The target is ureidoglycolate hydrolase.

Target sequence: MENMKHTTTIMNLKAIEATAESFAEYGQVIQATDDRAEFGNEDAQLDLTNGIPRFYILHIENRPFEFSKITHHARVTQCLGSVDREAWYLGVAKASIVEGDEVNGGGGGRKLRSESGGHLYVAPNVDEIRAFKISGAKFVKLNKGTWHAGPLFRENARDFYNLELTNTNIVDHTCYNIGEENRVVFHIED

Starting minibinder sequence: IEAEVGGFNINHIIEVDPGETFTEDEIEALFEDLIALLARNVKSVSEEDLREAFRDSLFDFLRAQ

The predicted pose of the binder on its target:
Amino acid sequence: MENMKHTTTIMNLKAIEATAESFAEYGQVIQATDDRAEFGNEDAQLDLTNGIPRFYILHIENRPFEFSKITHHARVTQCLGSVDREAWYLGVAKASIVEGDEVNGGGGGRKLRSESGGHLYVAPNVDEIRAFKISGAKFVKLNKGTWHAGPLFRENARDFYNLELTNTNIVDHTCYNIGEENRVVFHIED
Amino acid sequence: IEAEVGGFNINHIIEVDPGETFTEDEIEALFEDLIALLARNVKSVSEEDLREAFRDSLFDFLRAQ
């Protein structure tokens, strides 16, 4: 479709409070447990077996409180959590990794190949993208393939715990540019 | 221009050159382009609802230029 004018669509997403129930399609929300609790289902259910784990602190400055790109990792259950207790935000969409050997398979939309990871996926649907607010002393675990944008926050700078693999951002970093493909920028509202 | 449609809050930004004006035919073409774009992005909302939500605001905006 040829566009005679340069245009942008802003979609304002009302943030959903992240809880085990509200976030269940995307991963887990992890809270404090009793010091004596044994490993259980409330703990993050991790798969770090596809490489060497890397657990570190991300320092982020001057990140706009909006997003138009979204990323997934196919081979790790990444965890993210704020170092402090201030609220932060995450855009997400359900995983859309597909099986097959060929680009553009039948049914279910156009298949794309990840340049870094080599697997196939379909583009995330714009109207299925959700914004979550993570409040308090919590972190999130993302299921493999869950699309995410962030961490997002209103402050000028923040620090986040990040768990992934040493090479996740080299061989397992699949980005979809919604701004270019769909002419959309997402804004988040409380 | 902004609308609530199908549970979504959508604000569509149109860049207009200084002094630019639009004929009715041009406005209709831009409207059809907008609807085509929104229909691809917001598949859970009918095209009819998208047209209803944006027609008057787009035409009023462009006519006022």

All structures and binding outcomes here are computed predictions, and none has been checked by experiment.

After N9K+N11R+K43P, the predicted interface is about as stable as that of the starting design, which remains the reference for comparison. Binder positions 9 and 11 lie on the second strand and keep their backbone hydrogen bonds with target Asn12 and Ile10. Lys9 trades a side-chain hydrogen bond to Asn12 for a salt bridge with target Glu189, and Arg11 rests against Ile10. In a binder loop, Pro43 contacts target Asp127 where Lys43 made a backbone hydrogen bond. These effects may each be small, or they may cancel.

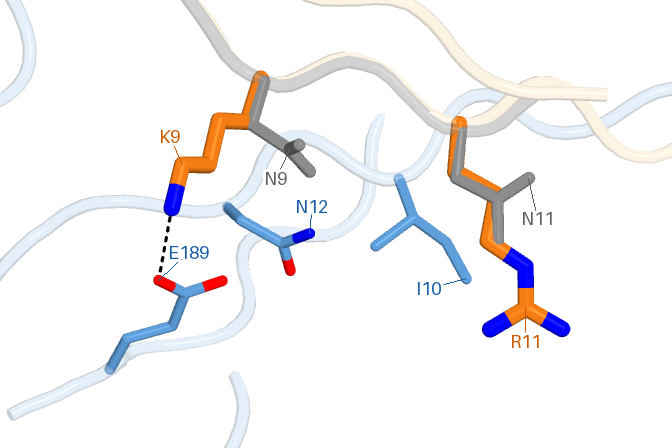
N9K and N11R beside target Ile10, Asn12 and Glu189, with old side chains in gray, new ones in orange and target residues in blue. Only one of the repeated predictions is pictured each time, with dashes for its possible hydrogen bonds; a bond that most other predictions lack is treated as absent in the text.

Applied to the reference, D33M+L37D is predicted to disfavor binding. Both positions are on the binder's first helix, where Asp33 only grazes the target's N-terminus and Leu37 lies against target Arg183. The variant cannot be placed reliably on the target, so its contacts are unknown. Aspartate near arginine might look attractive, but leucine can cover the nonpolar part of that side chain, and a short, charged residue may do this poorly. A cost from Met33 is also possible.

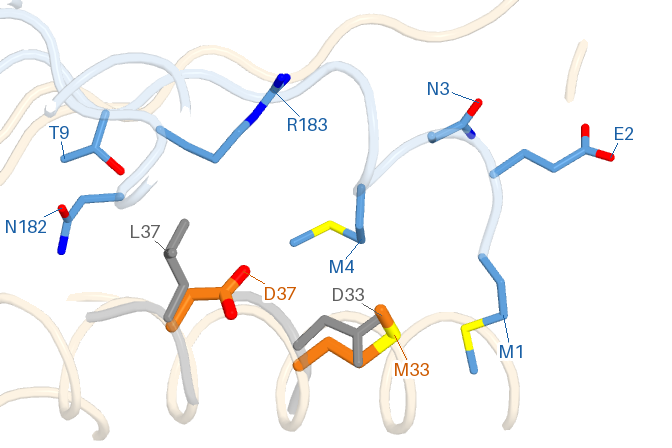
D33M and L37D with target Met1, Glu2, Asn3, Met4, Thr9, Asn182 and Arg183.

Predicted binding by the N41F variant trails the reference by a wide margin. Binder Asn41, at the end of the first helix, touches target Val126, hydrogen bonds to both the backbone and side chain of target Asn182, and pairs its own backbone with target Asp127. With phenylalanine there, no dependable complex emerges. The ring cannot replace the amide's hydrogen bonds and is probably too bulky for the site.

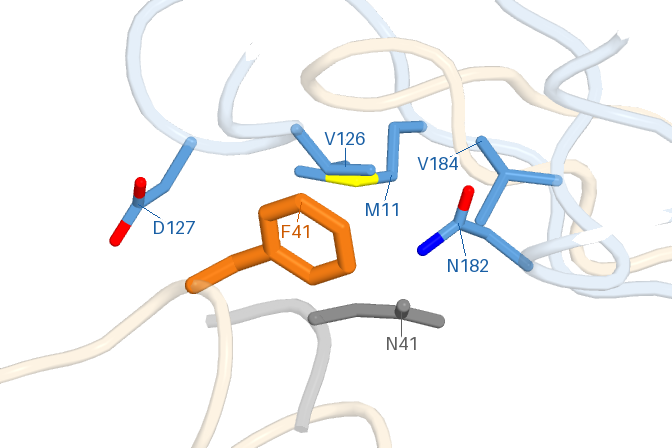
N41F laid onto the reference pose, with target Met11, Val126, Asp127, Asn182 and Val184.

Following E15Y+E52A, modelled binding is enhanced, and this variant becomes the reference. Binder position 15, just past the second strand, keeps its backbone hydrogen bonds to target Lys5 and His6, while the tyrosine adds packing against target His6, Thr7 and Thr8. A flat ring is well suited to covering an extended stretch of chain. Position 52, on the binder's second helix, has no lasting target contact with either side chain. Tyr15 is therefore the likelier contributor, although neither substitution is tested alone.

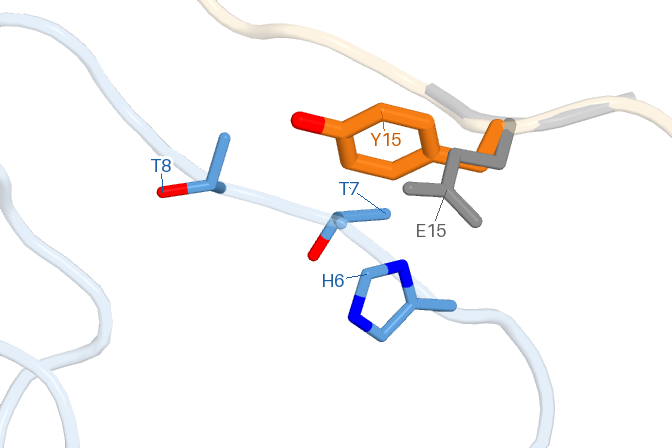
E15Y with target His6, Thr7 and Thr8.

Modelling suggests that the binder loses much of its affinity upon F22Y+N41H+V42A. In the reference, binder Phe22 lies against target Lys5, and Val42 brushes target Met11 and Asp127. The variant has no trustworthy bound arrangement. Replacing Asn41 is the main suspect, given the N41F result: histidine can form hydrogen bonds, but its size and geometry may not suit target Asn182. The accompanying loop substitutions could add to the loss.

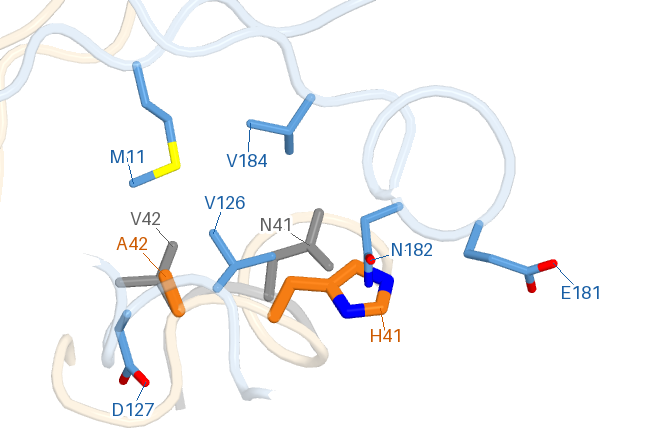
N41H and V42A with target Met11, Val126, Asp127, Glu181, Asn182 and Val184.

The interface after F8E+F22S is predicted to be far less stable. Binder Phe8, on the second strand, normally sits against target Met11 and Asp127, and Phe22 against target Lys5. With both rings gone, the binder's placement becomes uncertain. Glu8 would put a negative charge beside a nonpolar methionine and an acidic aspartate, while Ser22 would offer the lysine little surface. Either could be costly.

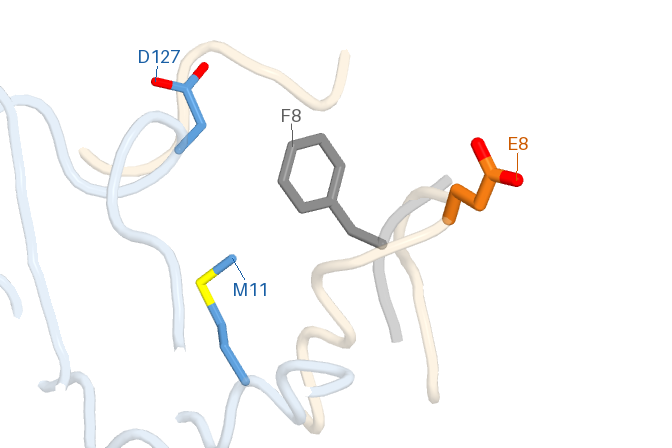
F8E superimposed on the reference pose, with target Met11 and Asp127.

Introducing N11I+V16Q strongly disfavors computed binding. Binder Ile11 preserves the backbone pairing with target Ile10, and Gln16 loses the faint contact that valine had with target Lys5. More changes occur elsewhere on the strand: binder Asn9 loses its side-chain hydrogen bond to target Asn12, and binder Ile13 and Ile14 come away from target Ile10 and Thr7. New contacts from binder Phe8, Tyr15 and Leu37 to target Leu13, Thr8 and Thr9, respectively, do not compensate. The strand seems to sit differently, but which substitution moves it is unclear.

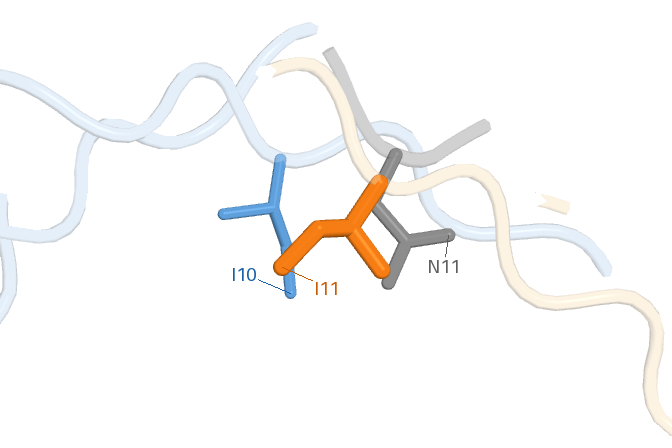
N11I beside target Ile10.

The F8Y+N9L+L30F variant falls far behind the reference in predicted binding. No reliable complex is available to inspect, so any explanation rests on the old contacts. Binder Tyr8 adds a hydroxyl where phenylalanine fits against target Met11 and Asp127, and Leu9 cannot make a side-chain hydrogen bond to target Asn12. On the first helix, Phe30 brings extra bulk to the contact with target Lys5. The blame cannot be assigned to any one of them.

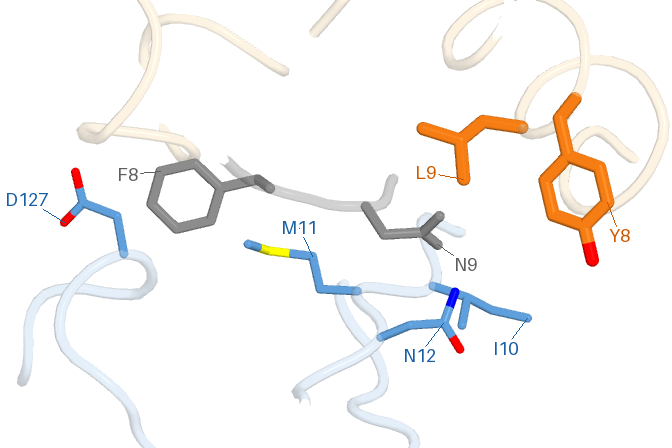
N9L and F8Y laid onto the reference pose, with target Ile10, Met11, Asn12 and Asp127.

With N11E+Y15G+K43P, expected binding is sharply reduced, and the binder finds no convincing position on the target. Gly15 removes the ring that covers target His6, Thr7 and Thr8, and it may also loosen the backbone that bonds to target Lys5 and His6. That is a plausible cause, though this variant alone cannot separate it from the new charge opposite target Ile10 or the proline near target Asp127.

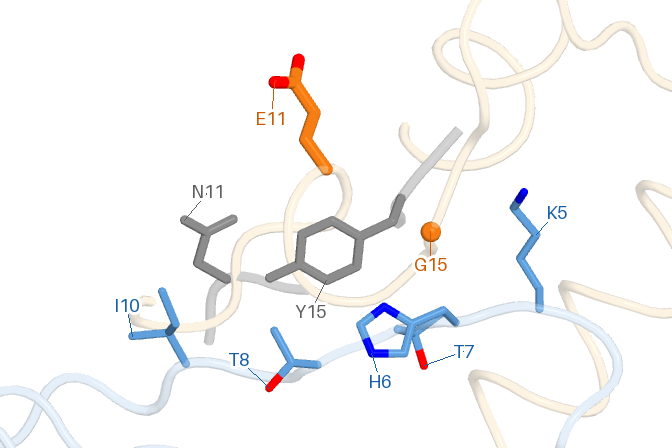
Y15G and N11E superimposed on the reference pose, with target Lys5, His6, Thr7, Thr8 and Ile10.

Upon N11K alone, the binder is predicted to lose affinity. Lys11 retains the backbone pairing with target Ile10 and even adds side-chain packing against it, so the contacts do not explain the loss. An extra contact is evidently no guarantee of a better interface.

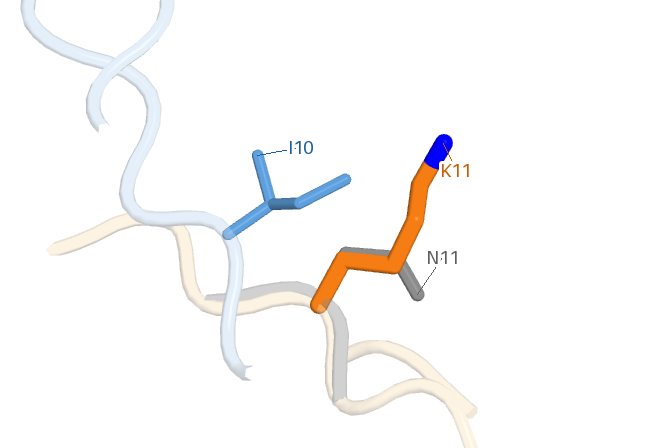
N11K beside target Ile10.

After N11E+D17E+K43P, the modelled interface is about as stable as before, and the reference stays. Binder Glu11 adds packing against target Ile10, while loop residue 17 loses its slight touch on target Lys5. Pro43 rests against target Asp127, giving up the hydrogen bonds of Lys43. Elsewhere, binder His12 gains a hydrogen bond to the backbone of target Thr8 and Val42 settles against target Met11 and Asp127, but Asn41 loses its packing with target Asn182. Since N11E+K43P is tolerated here, Y15G looks more clearly responsible for the earlier large loss.

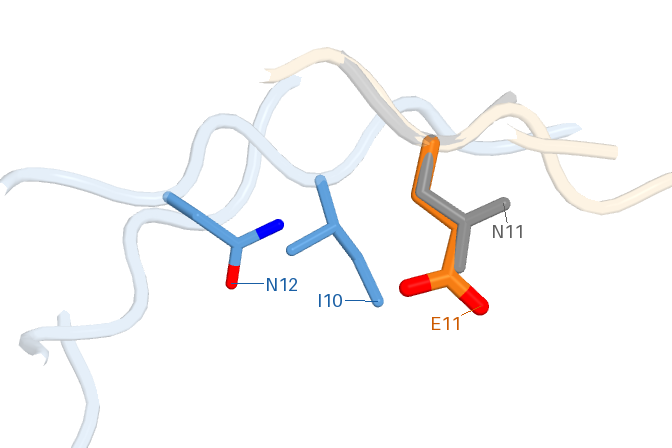
N11E with target Ile10 and Asn12.

On its own, K43P favors predicted binding and is carried into the new reference. Binder Lys43 hydrogen bonded to target Asn125 and, through its backbone, to target Asp127. Proline replaces these bonds with packing against Asp127, and neighboring binder Val42 now lies against that residue too. Proline restricts the backbone, so it may hold the loop in a shape that fits this surface. In the earlier combinations, the other substitutions may have masked its benefit.

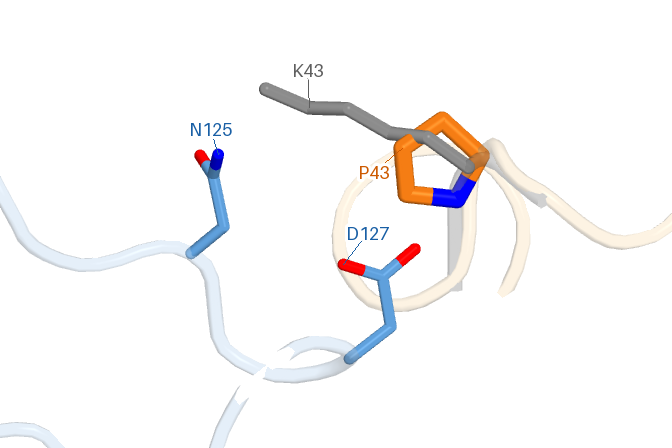
K43P with target Asn125 and Asp127.

Computed binding by the I13Q+R40E variant lags far behind the reference. On the binder strand, Gln13 still pairs with target Thr8 and touches target Ile10. On the first helix, Glu40 loses the hydrogen bond from Arg40 to the backbone of target Glu181, replacing a donor with a negative charge near an acidic residue. Binder Ile14 also loses contact with target Lys5, and Tyr15 loses its bond to Lys5 and its packing against target Thr7. Glutamine favors strands less than isoleucine does, so both substitutions may contribute.

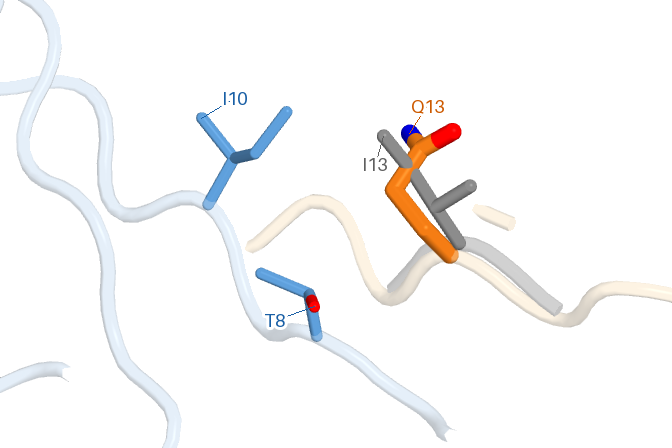
I13Q with target Thr8 and Ile10.

Following L34A, predicted binding drops steeply. Neither leucine nor alanine at this position on the first helix makes a persistent target contact. Even so, binder Ile14 loses its packing against target Lys5, and Asn41 loses its backbone bond with target Asp127. Leu34 probably belongs to the binder's own core, where its bulk would help keep the helix and strand aligned for binding.

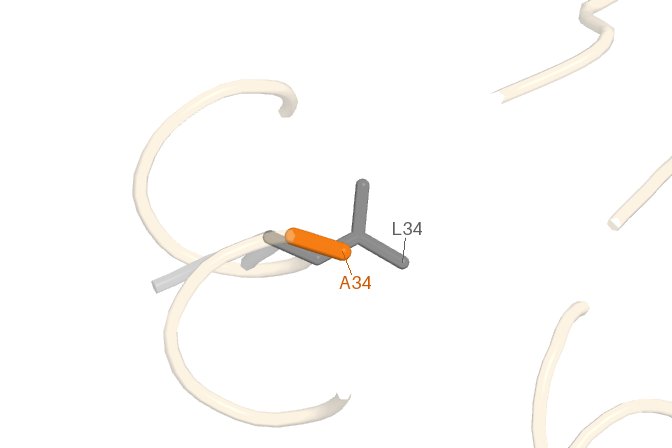
L34A on the binder, with no target residue close enough to be drawn.

Modelling points to a large loss of affinity upon N11H+I13S. Binder positions 11 and 13 normally pair with target Ile10 and Thr8 in the middle of the strand, and the variant yields no credible complex. Serine lacks the nonpolar bulk that Ile13 presents to Ile10 and is a weaker strand former. His11 may cost something too, since N11K shows that this position is sensitive.

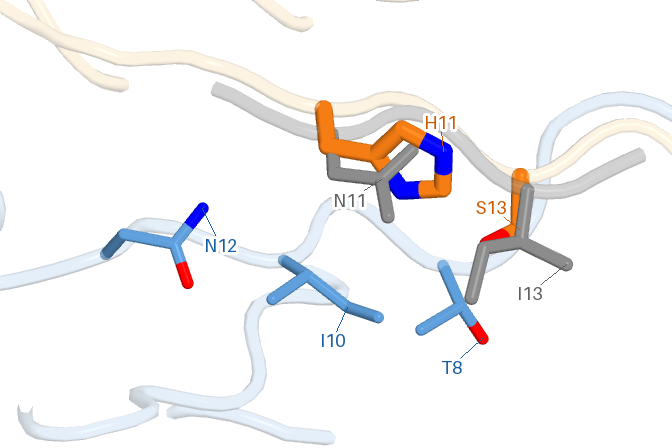
I13S and N11H with target Thr8, Ile10 and Asn12.

The interface after D17E is predicted to be about as stable as before, so the substitution is not kept. Aspartate and glutamate in this binder loop both only skim target Lys5. Lengthening the side chain while keeping its charge seems to matter little at the edge of the interface.

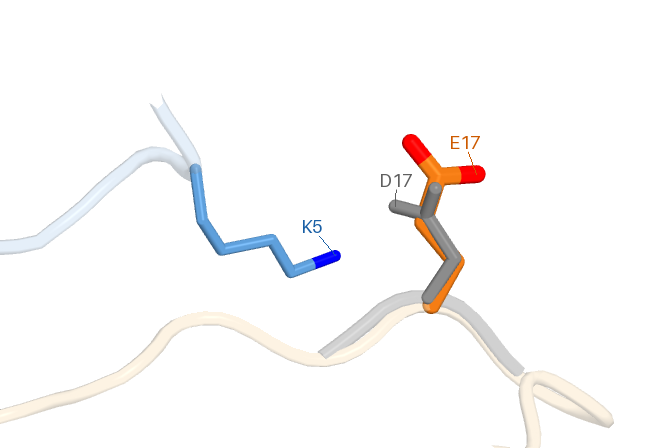
D17E beside target Lys5.

Applied to the reference, F8I heavily disfavors predicted binding, and the bound arrangement can no longer be trusted. This substitution isolates binder Phe8, which lies against target Met11 and Asp127. Isoleucine is nonpolar and suits a strand, so those properties are apparently not enough. The site probably needs the reach and flat face of the phenyl ring.

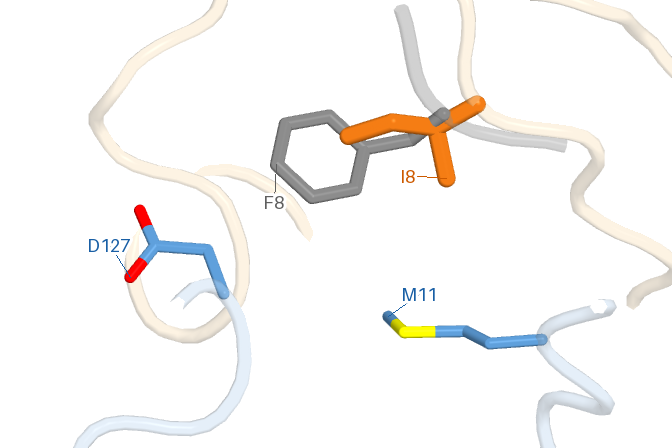
F8I with target Met11 and Asp127.

Predicted binding by the I1V+N9H+V16P variant surpasses the reference, and all three substitutions are kept. Binder His9 maintains backbone pairing and packing with target Asn12, while its side-chain hydrogen bond moves to target Glu189. Val1, on the first strand, and Pro16 make no sustained target contact, though proline may stiffen the loop after Tyr15. Binder Leu37 gains contact with target Thr9. Against that, Ile13 loses its packing with target Ile10, and Tyr15 and Asn41 lose backbone bonds to target Lys5 and Asp127, respectively. With such mixed changes, no single substitution can take the credit.

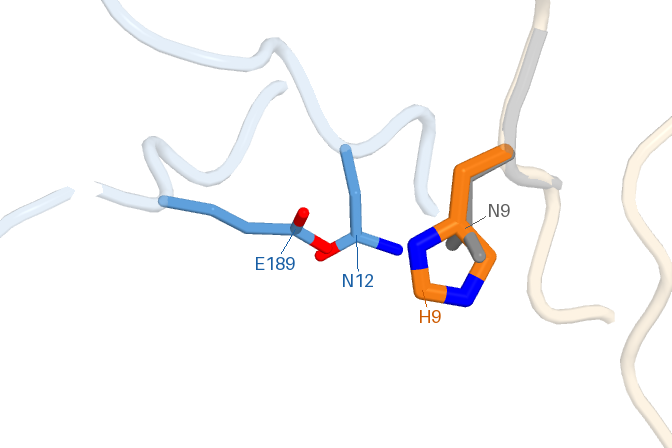
N9H with target Asn12 and Glu189.

The best design overall thus carries I1V+N9H+E15Y+V16P+K43P+E52A. Its interface is modelled with confidence, and it is predicted to bind far better than the starting design.

Final sequence: VEAEVGGFHINHIIYPDPGETFTEDEIEALFEDLIALLARNVPSVSEEDLRAAFRDSLFDFLRAQ

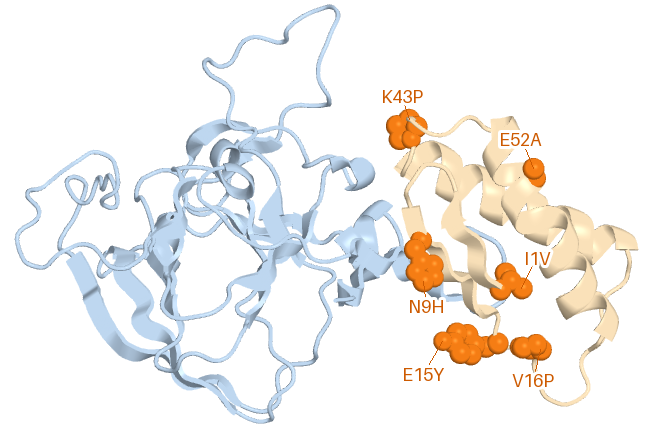
The whole final complex, with the target in pale blue, the binder in pale orange and side chains that differ from the start as orange spheres.

Against this target, the predictions favor a binder that extends the sheet along the target's N-terminal strand, with binder positions 9, 11, 13 and 15 pairing through their backbones with target Asn12, Ile10, Thr8 and His6. An aromatic ring is favored at each end: Phe8 against target Met11 and Asp127, and Tyr15 across target His6 to Thr8. Between them, the preferred set has a hydrogen-bonding residue such as histidine at 9, asparagine at 11 and isoleucine at 13. Binder His12 bonds to target Thr9, while Ile14, Glu20, Phe22 and Leu30 surround target Lys5, though none of these is tested alone.

On the helix side, the predictions favor the small amide of Asn41 bonded to target Asn182 and a proline at 43 against target Asp127, with Leu34 probably supporting the fold. Evidence from combined substitutions also supports keeping Leu37 against target Arg183 and Arg40 bonded to the backbone of target Glu181. The changes to avoid are removing the ring at 8 or 15, putting a ring at 41, shrinking 34 and placing lysine at 11. With less certainty, polar residues at 13 and acidic ones at 37 or 40 are disfavored as well.